Researcher: The target is the Cys-tRNA(Pro)/Cys-tRNA(Cys) deacylase from Bacillota.

Target sequence: MAKKFKTNALRMLDKAKIAYSIKEYEYDEDHLDGRHVASQVDMVPEAIFKTLVLHDNHNEYLVCCVPVLEEIDLKKLAKLAGRKNVEMIHQKDLLPVTGYMRGGCSPVGMKKQFPTYMDESILKVDEVAFSAGKRGFQMIVKAQDILTYLNVETGDIIRK

Starting minibinder: HEFTKEQLKEGMKEMERYFKKYFGGELDYENNIEFLKELFKKNPRESLEIVLASLKRKGVDKKVVEEFAKLLQ

Folding the sequences together gives this model.
């Protein structure tokens, strides 16, 4: 139960007049991973995306979303983004960079707009789930609305 | 290095005071401070390090950063 149900992600969607629904799920410190989230949300895992934050060799940040049960391919992402290489940011930097804590990182409503990339499989789903910006809450939106809103670039970026 | 019971009480109080002062006006403040306090109970060092990194990124006065960092010593 969120006392207000309003994160910056949801406020931004409201401001953009993008329709969404919220799915609450149970968690604890040992059950924050994507497999647990997928078991709690009544959607196929291919429609549930996790949000990763990376930086390149110049310490410029990127945001990447991939299906919750897949792994990002860092070389494919670097190529899509036109960077020499990319790596995951350190866990301690997630809050300062994005404004979100682990297990609650939404691609919407970060402190700054970062270049955002998503695995091309998002083009095959009508609705997609992302973190709503607080642990225990997923926001479900039309994929096309999010792709347009975030100016997302899609490509093949998962490890097969 | 482990924190004493007194250091834990002081650290939580100071972590919340600093975070509220510099981030209390942000939209996700309540969610973030709730998490930071929960994390502090399990891993006080990690919680303090996140706040320290936040202060540095916000660009607060170096003296404030140095004073907060003493909580990690």
């Amino acid at each position: 139960m969120a006392k207000k149900f309003k994160t910056n992600a949801l406020r931004m969607l409201d401001k953009a007049k993008i329709a969404y629904s919220i799915k609450e799920y149970e968690y604890d410190e040992d059950h924050l991973d994507g497999r647990h989230v997928a078991s709690q949300v009544d959607m196929v895992p291919e429609a549930i995306f996790k949000t990763l934050v990376l930086h390149d060799n110049h310490n410029e940040y990127l945001v990447c979303c991939v299906p919750v049960l897949e792994e990002i391919d860092l070389k494919k992402l670097a190529k899509l983004a036109g960077r020499k290489n990319v790596e995951m940011i350190h866990q301690k930097d997630l809050l300062p960079v994005t404004g979100y804590m682990r297990g609650g990182c939404s691609p919407v409503g970060m402190k700054k707009q970062f270049p955002t990339y998503m695995d091309e499989s998002i083009l095959k789903v009508d609705e997609v789930a992302f973190s709503a910006g607080k642990r225990g809450f997923q926001m479900i939106v039309k994929a096309q609305d999010i792709l347009t809103y975030l100016n997302v670039e899609t490509g093949d970026i998962i490890r097969k | 290095h482990e924190f004493t019971k007194e250091q834990l009480k002081e650290g939580m109080k100071e972590m919340e005071r600093y975070f509220k002062k510099y981030f209390g006006g942000e939209l996700d403040y309540e969610n973030n401070i709730e998490f930071l306090k929960e994390l502090f109970k399990k891993n006080p060092r990690e919680s303090l390090e996140i706040v320290l990194a936040s202060l540095k990124r916000k660009g607060v006065d170096k003296k404030v950063v140095e004073e907060f960092a003493k909580l990690l010593q």

Modeller: Every structure and outcome here is a computed prediction, with nothing measured in a lab.

Researcher: What does L27F/N32I do to the binder?

Modeller: It ranks far worse than the start. In the original, loop residue Leu27 rests against the target's Asn8 and Arg11, while Asn32 in helix 2 touches target Leu95 and hydrogen-bonds to the Gly99 backbone. Isoleucine's side chain cannot make that bond, but the variant has no reliable placement, and neither replacement can be singled out.

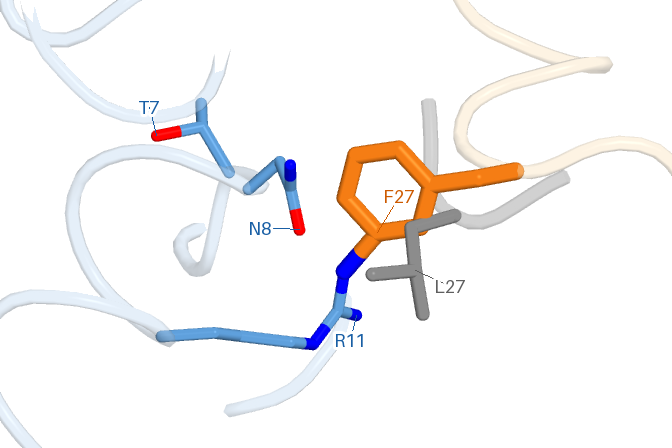
L27F near target Thr7, Asn8 and Arg11, with the old side chain gray, the new one orange and target residues blue. These views use one predicted model apiece and draw its polar contacts as dashes; the text follows the consensus of the predictions, so the two can differ.

Researcher: And F35W, in helix 2?

Modeller: Predicted affinity is about level. Tryptophan meets the same target residues as phenylalanine, Met101, Arg102 and Arg135, so the larger ring seems to add little. Binder Lys42 gains a salt bridge to target Asp30, but the start remains the incumbent.

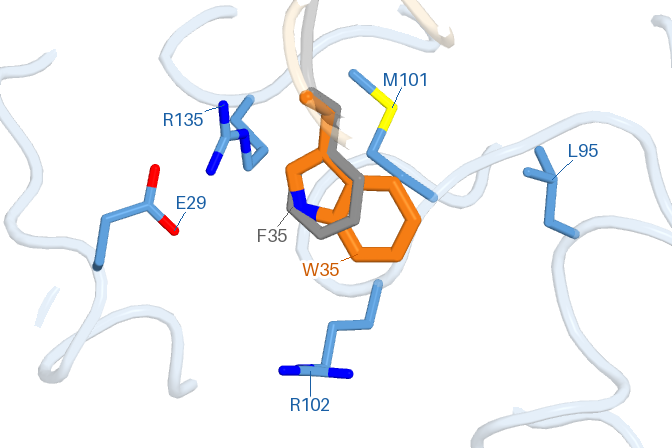
F35W with target Glu29, Leu95, Met101, Arg102 and Arg135.

Researcher: How does E26Q/L27M fare?

Modeller: It is predicted to bind far worse. Methionine keeps leucine's contacts, but neutral glutamine only grazes target Lys111, where Glu26 forms a salt bridge. The missing charge is a plausible cause, though this pair doesn't isolate it.

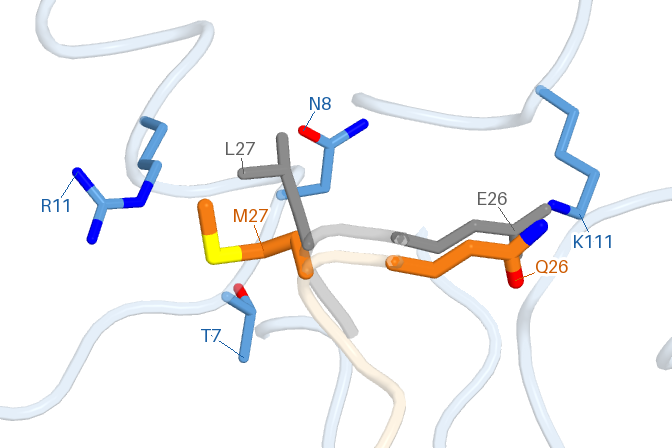
E26Q/L27M with target Thr7, Asn8, Arg11 and Lys111.

Researcher: What about L27D/S54E?

Modeller: Predicted affinity falls steeply, and the binder's position becomes uncertain. Acids replace both the leucine beside target Asn8 and Arg11 and a helix 3 serine that skims target Pro96. Burying either charge could be costly.

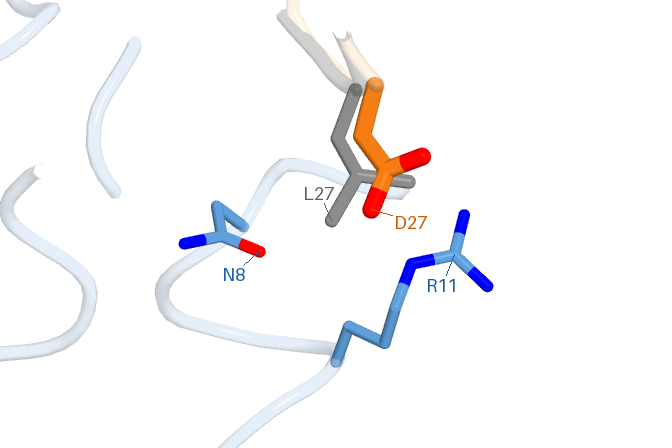
L27D overlaid on the earlier pose, beside target Asn8 and Arg11.

Researcher: Suppose we shorten an acid in helix 3, with E46D?

Modeller: That ranks better and becomes the incumbent. Glu46's salt bridge to target Arg102 disappears, and aspartate finds no lasting partner. Meanwhile, binder Phe35 reaches target Leu95, Ile50 reaches Pro96, and Leu27 trades Asn8 for Lys6. The benefit may come from this resettling against nonpolar side chains.

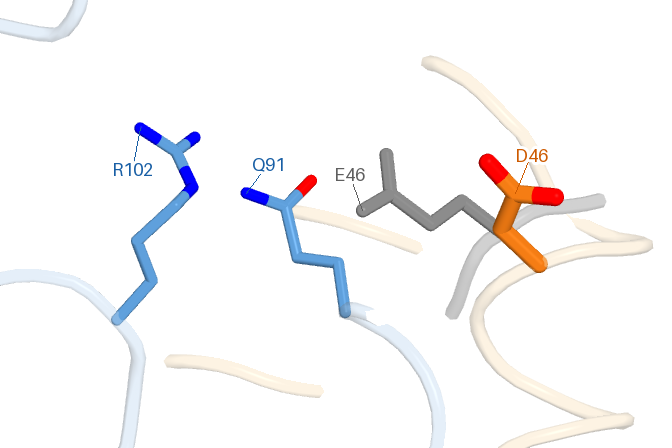
E46D with target Gln91 and Arg102.

Researcher: Then S54T, on the same helix?

Modeller: It is expected to be a much weaker binder than the incumbent. Threonine touches target Pro96 as serine does, but the new Phe35 and Ile50 contacts vanish. Its extra methyl group may hold the helices off that patch.

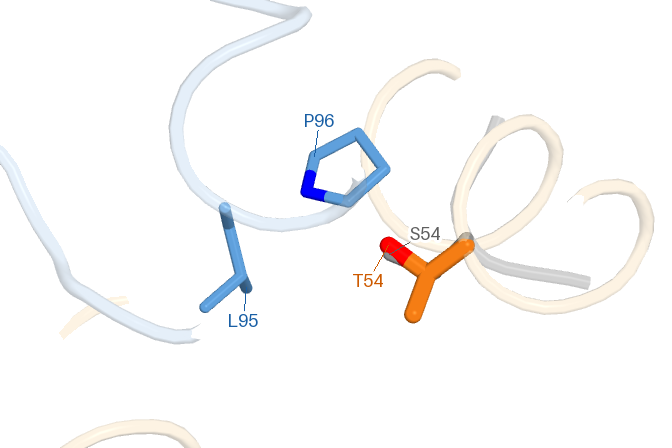
S54T beside target Leu95 and Pro96.

Researcher: What happens with N31L/F35W?

Modeller: It ranks far worse, with no trustworthy pose. Leucine gives up the hydrogen bond from Asn31, in helix 2, to target Lys134. F35W alone is neutral in the starting design, which casts suspicion on N31L, although the background now differs.

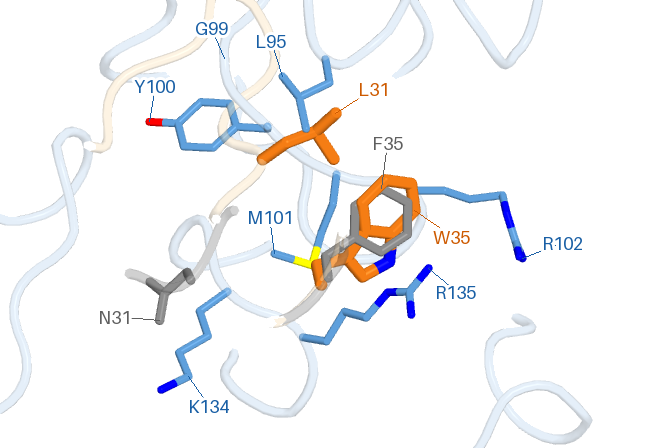
N31L/F35W overlaid on the earlier pose, with target Leu95, Met101, Lys134 and neighbours.

Researcher: And R57A, in helix 3?

Modeller: Predicted affinity drops sharply. Arginine's long side chain lies across target Pro96 and Val97, whereas alanine hardly reaches Pro96. Binder Glu34 gains a salt bridge to target Lys134, but Glu26 loses its own, and Phe35 and Ile50 lose their recent contacts. Arg57 seems to help seat the whole binder.

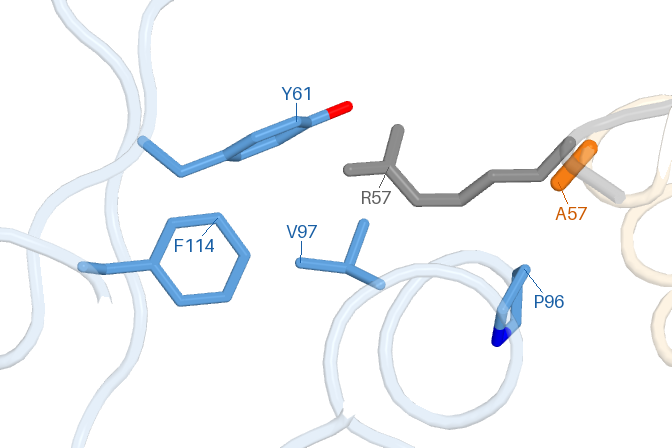
R57A with target Tyr61, Pro96, Val97 and Phe114.

Researcher: How about E26D, in the loop?

Modeller: It is predicted to bind much worse. The charge is unchanged, yet the salt bridge to target Lys111 fades to a glancing contact, and Phe35 and Ile50 again slip from Leu95 and Pro96. Glutamate's reach apparently matters.

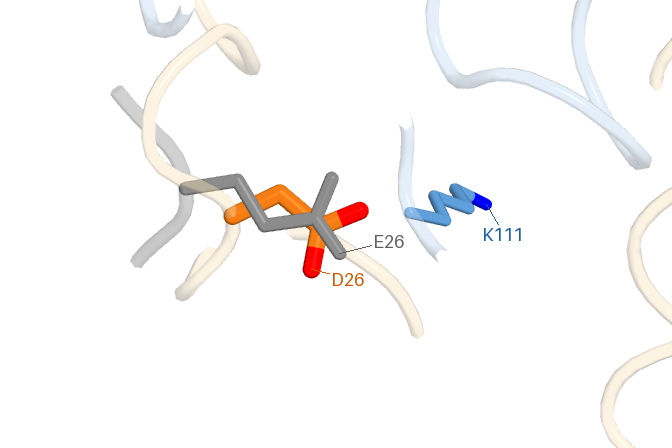
E26D beside target Lys111.

Researcher: What does F19Y/L27P give?

Modeller: Predicted affinity rises, so both replacements join the incumbent. Proline touches target Asn8 in place of leucine's Lys6, Thr7 and Arg11. Tyr19, in helix 1, only brushes target Leu95, which Phe19 rests against, while binder Leu36 gains contact there. Proline may stiffen the loop usefully, but the credit cannot be divided.

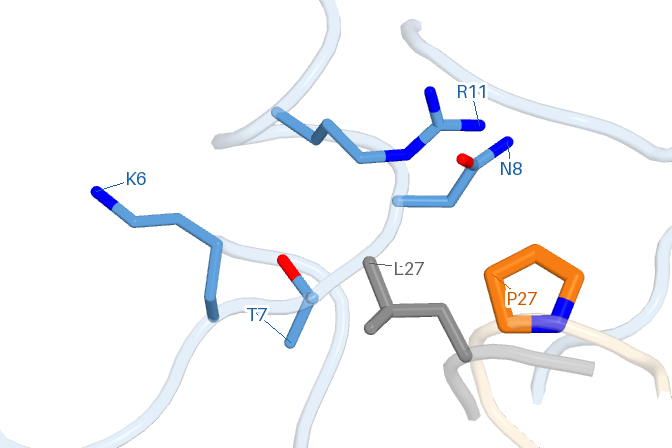
L27P with target Lys6, Thr7, Asn8 and Arg11.

Researcher: And E34Y/E38Y, in helix 2?

Modeller: The pair ranks far worse, and no dependable complex emerges. These glutamates make only light contact with target Lys134 and Arg135, respectively. Their charge may still suit that basic loop, or the rings may crowd it.

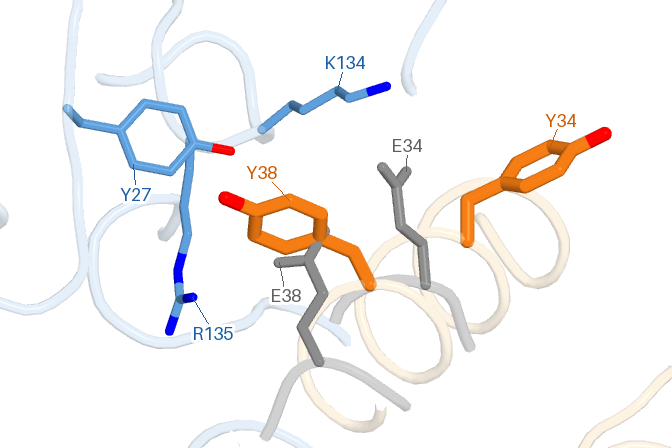
E34Y/E38Y with target Tyr27, Lys134 and Arg135.

Researcher: What about I33R, just beside them?

Modeller: It is expected to be a far weaker binder, with no reliable placement. Ile33 has no persistent target partner, so contacts don't explain this. A charge there might disturb the binder's own fold.

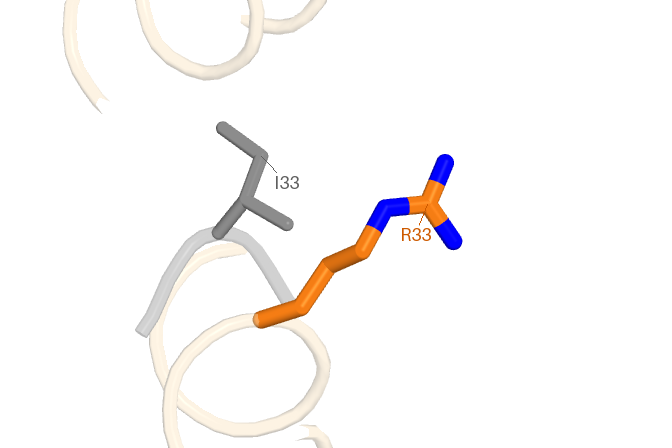
I33R, with no target residue near enough to draw.

Researcher: What if D46E restores the glutamate?

Modeller: It ranks about the same, and Asp46 stays. In this incumbent, aspartate forms a salt bridge with target Lys92. Glutamate pairs with Arg102 instead, and binder Ala53 loses touch with target Pro96. Aspartate's earlier advantage seems to depend on the surrounding sequence.

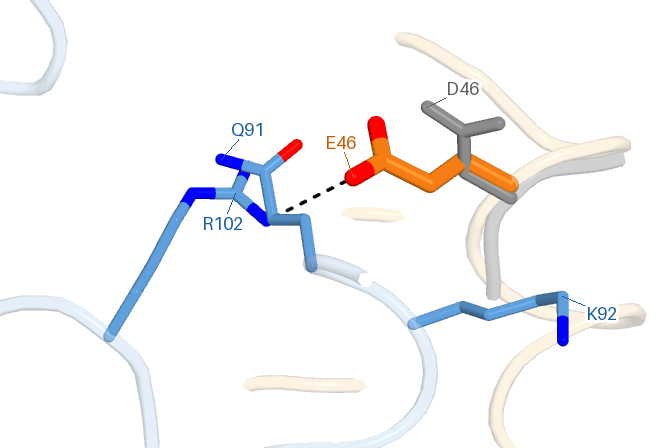
D46E with target Gln91, Lys92 and Arg102.

Researcher: How does N31L/A53N do?

Modeller: Predicted affinity falls a long way, and the pose is unresolved. Asn31's hydrogen bond to target Lys134 is again forfeited, while a larger, polar residue replaces the helix 3 alanine against Pro96. Either could be responsible.

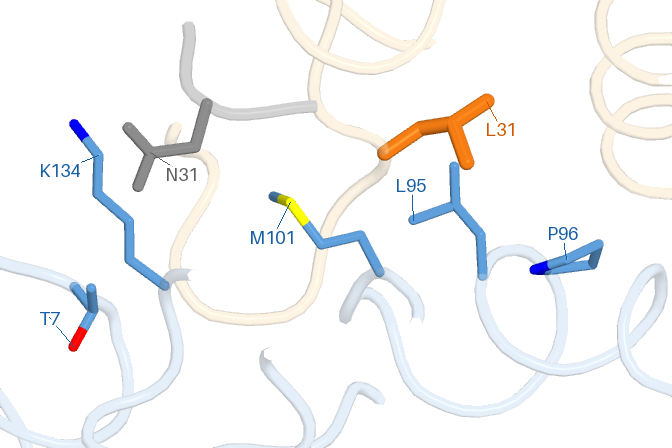
N31L overlaid on the earlier pose, with target Thr7, Leu95, Pro96, Met101 and Lys134.

Researcher: And F35A/A69E?

Modeller: It is predicted to bind better and becomes the incumbent. Ala35 keeps target Met101 and Arg135 but lets go of Leu95. Binder Tyr19 now settles against Leu95, Leu36 reaches Met101, and Glu38 hydrogen-bonds to target Tyr27, although Ala53 leaves Pro96. Removing the ring may let neighbours approach. Position 69, in helix 4, has no stable target contact before or after, but its contribution cannot be excluded.

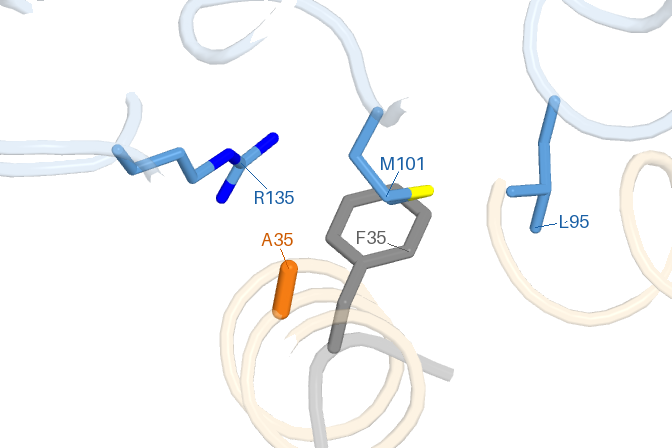
F35A with target Leu95, Met101 and Arg135.

Researcher: What does E26H/D28V do in the loop?

Modeller: It ranks far worse. Histidine loses the salt bridge to target Lys111. Valine, lacking Asp28's hydrogen bond to the target's Asn8 backbone, merely skims Asn8 and Gly99, and binder Pro27 also leaves Asn8. The loop appears to lose its polar anchors.

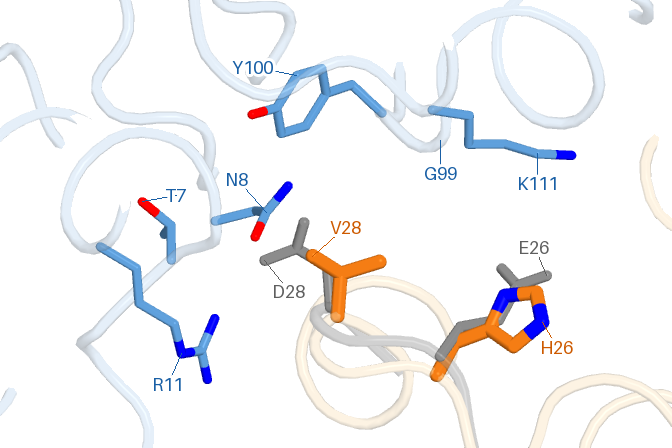
E26H/D28V with target Thr7, Asn8, Arg11, Gly99, Tyr100 and Lys111.

Researcher: Which design is best overall?

Modeller: The one carrying F19Y/L27P/F35A/E46D/A69E, which ranks far better than the start and has a confidently predicted interface.

Its sequence: HEFTKEQLKEGMKEMERYYKKYFGGEPDYENNIEALKELFKKNPRDSLEIVLASLKRKGVDKKVVEEFEKLLQ

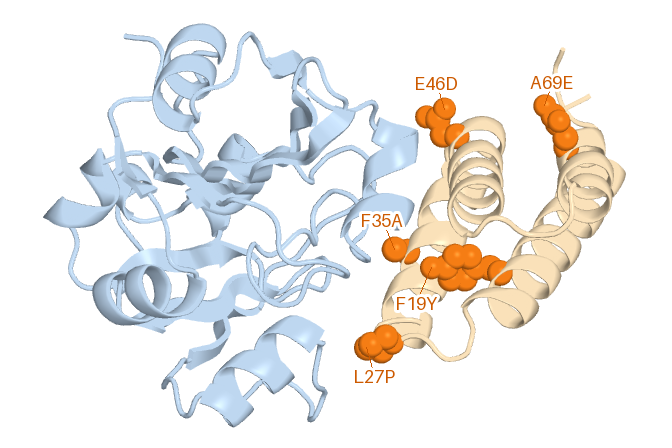
The final complex, with the target pale blue, the binder pale orange and the changed side chains as orange spheres.

Researcher: So what does this target want from a binder?

Modeller: The predictions favor covering its Leu95, Pro96, Val97 and Met101 with nonpolar surface, supplied by binder Tyr19, Leu36, Ile50 and the long stem of Arg57, which also hydrogen-bonds to target Tyr61. Serine is preferred over threonine at binder position 54, while position 35 needs no ring.

Around that patch, they favor polar partners: binder Glu26 for target Lys111, Asp28 and Asn32 for the Asn8 and Gly99 backbones, Asn31 and Glu34 for Lys134, and Glu38 for Arg135. Of these, only Glu26 is tested alone. Proline suits position 27, at least alongside Tyr19, and either acid serves at 46 once those two are present.

The predictions argue against shortening Glu26 or Arg57, putting arginine at 33, and swapping those polar contacts for hydrophobic or aromatic side chains.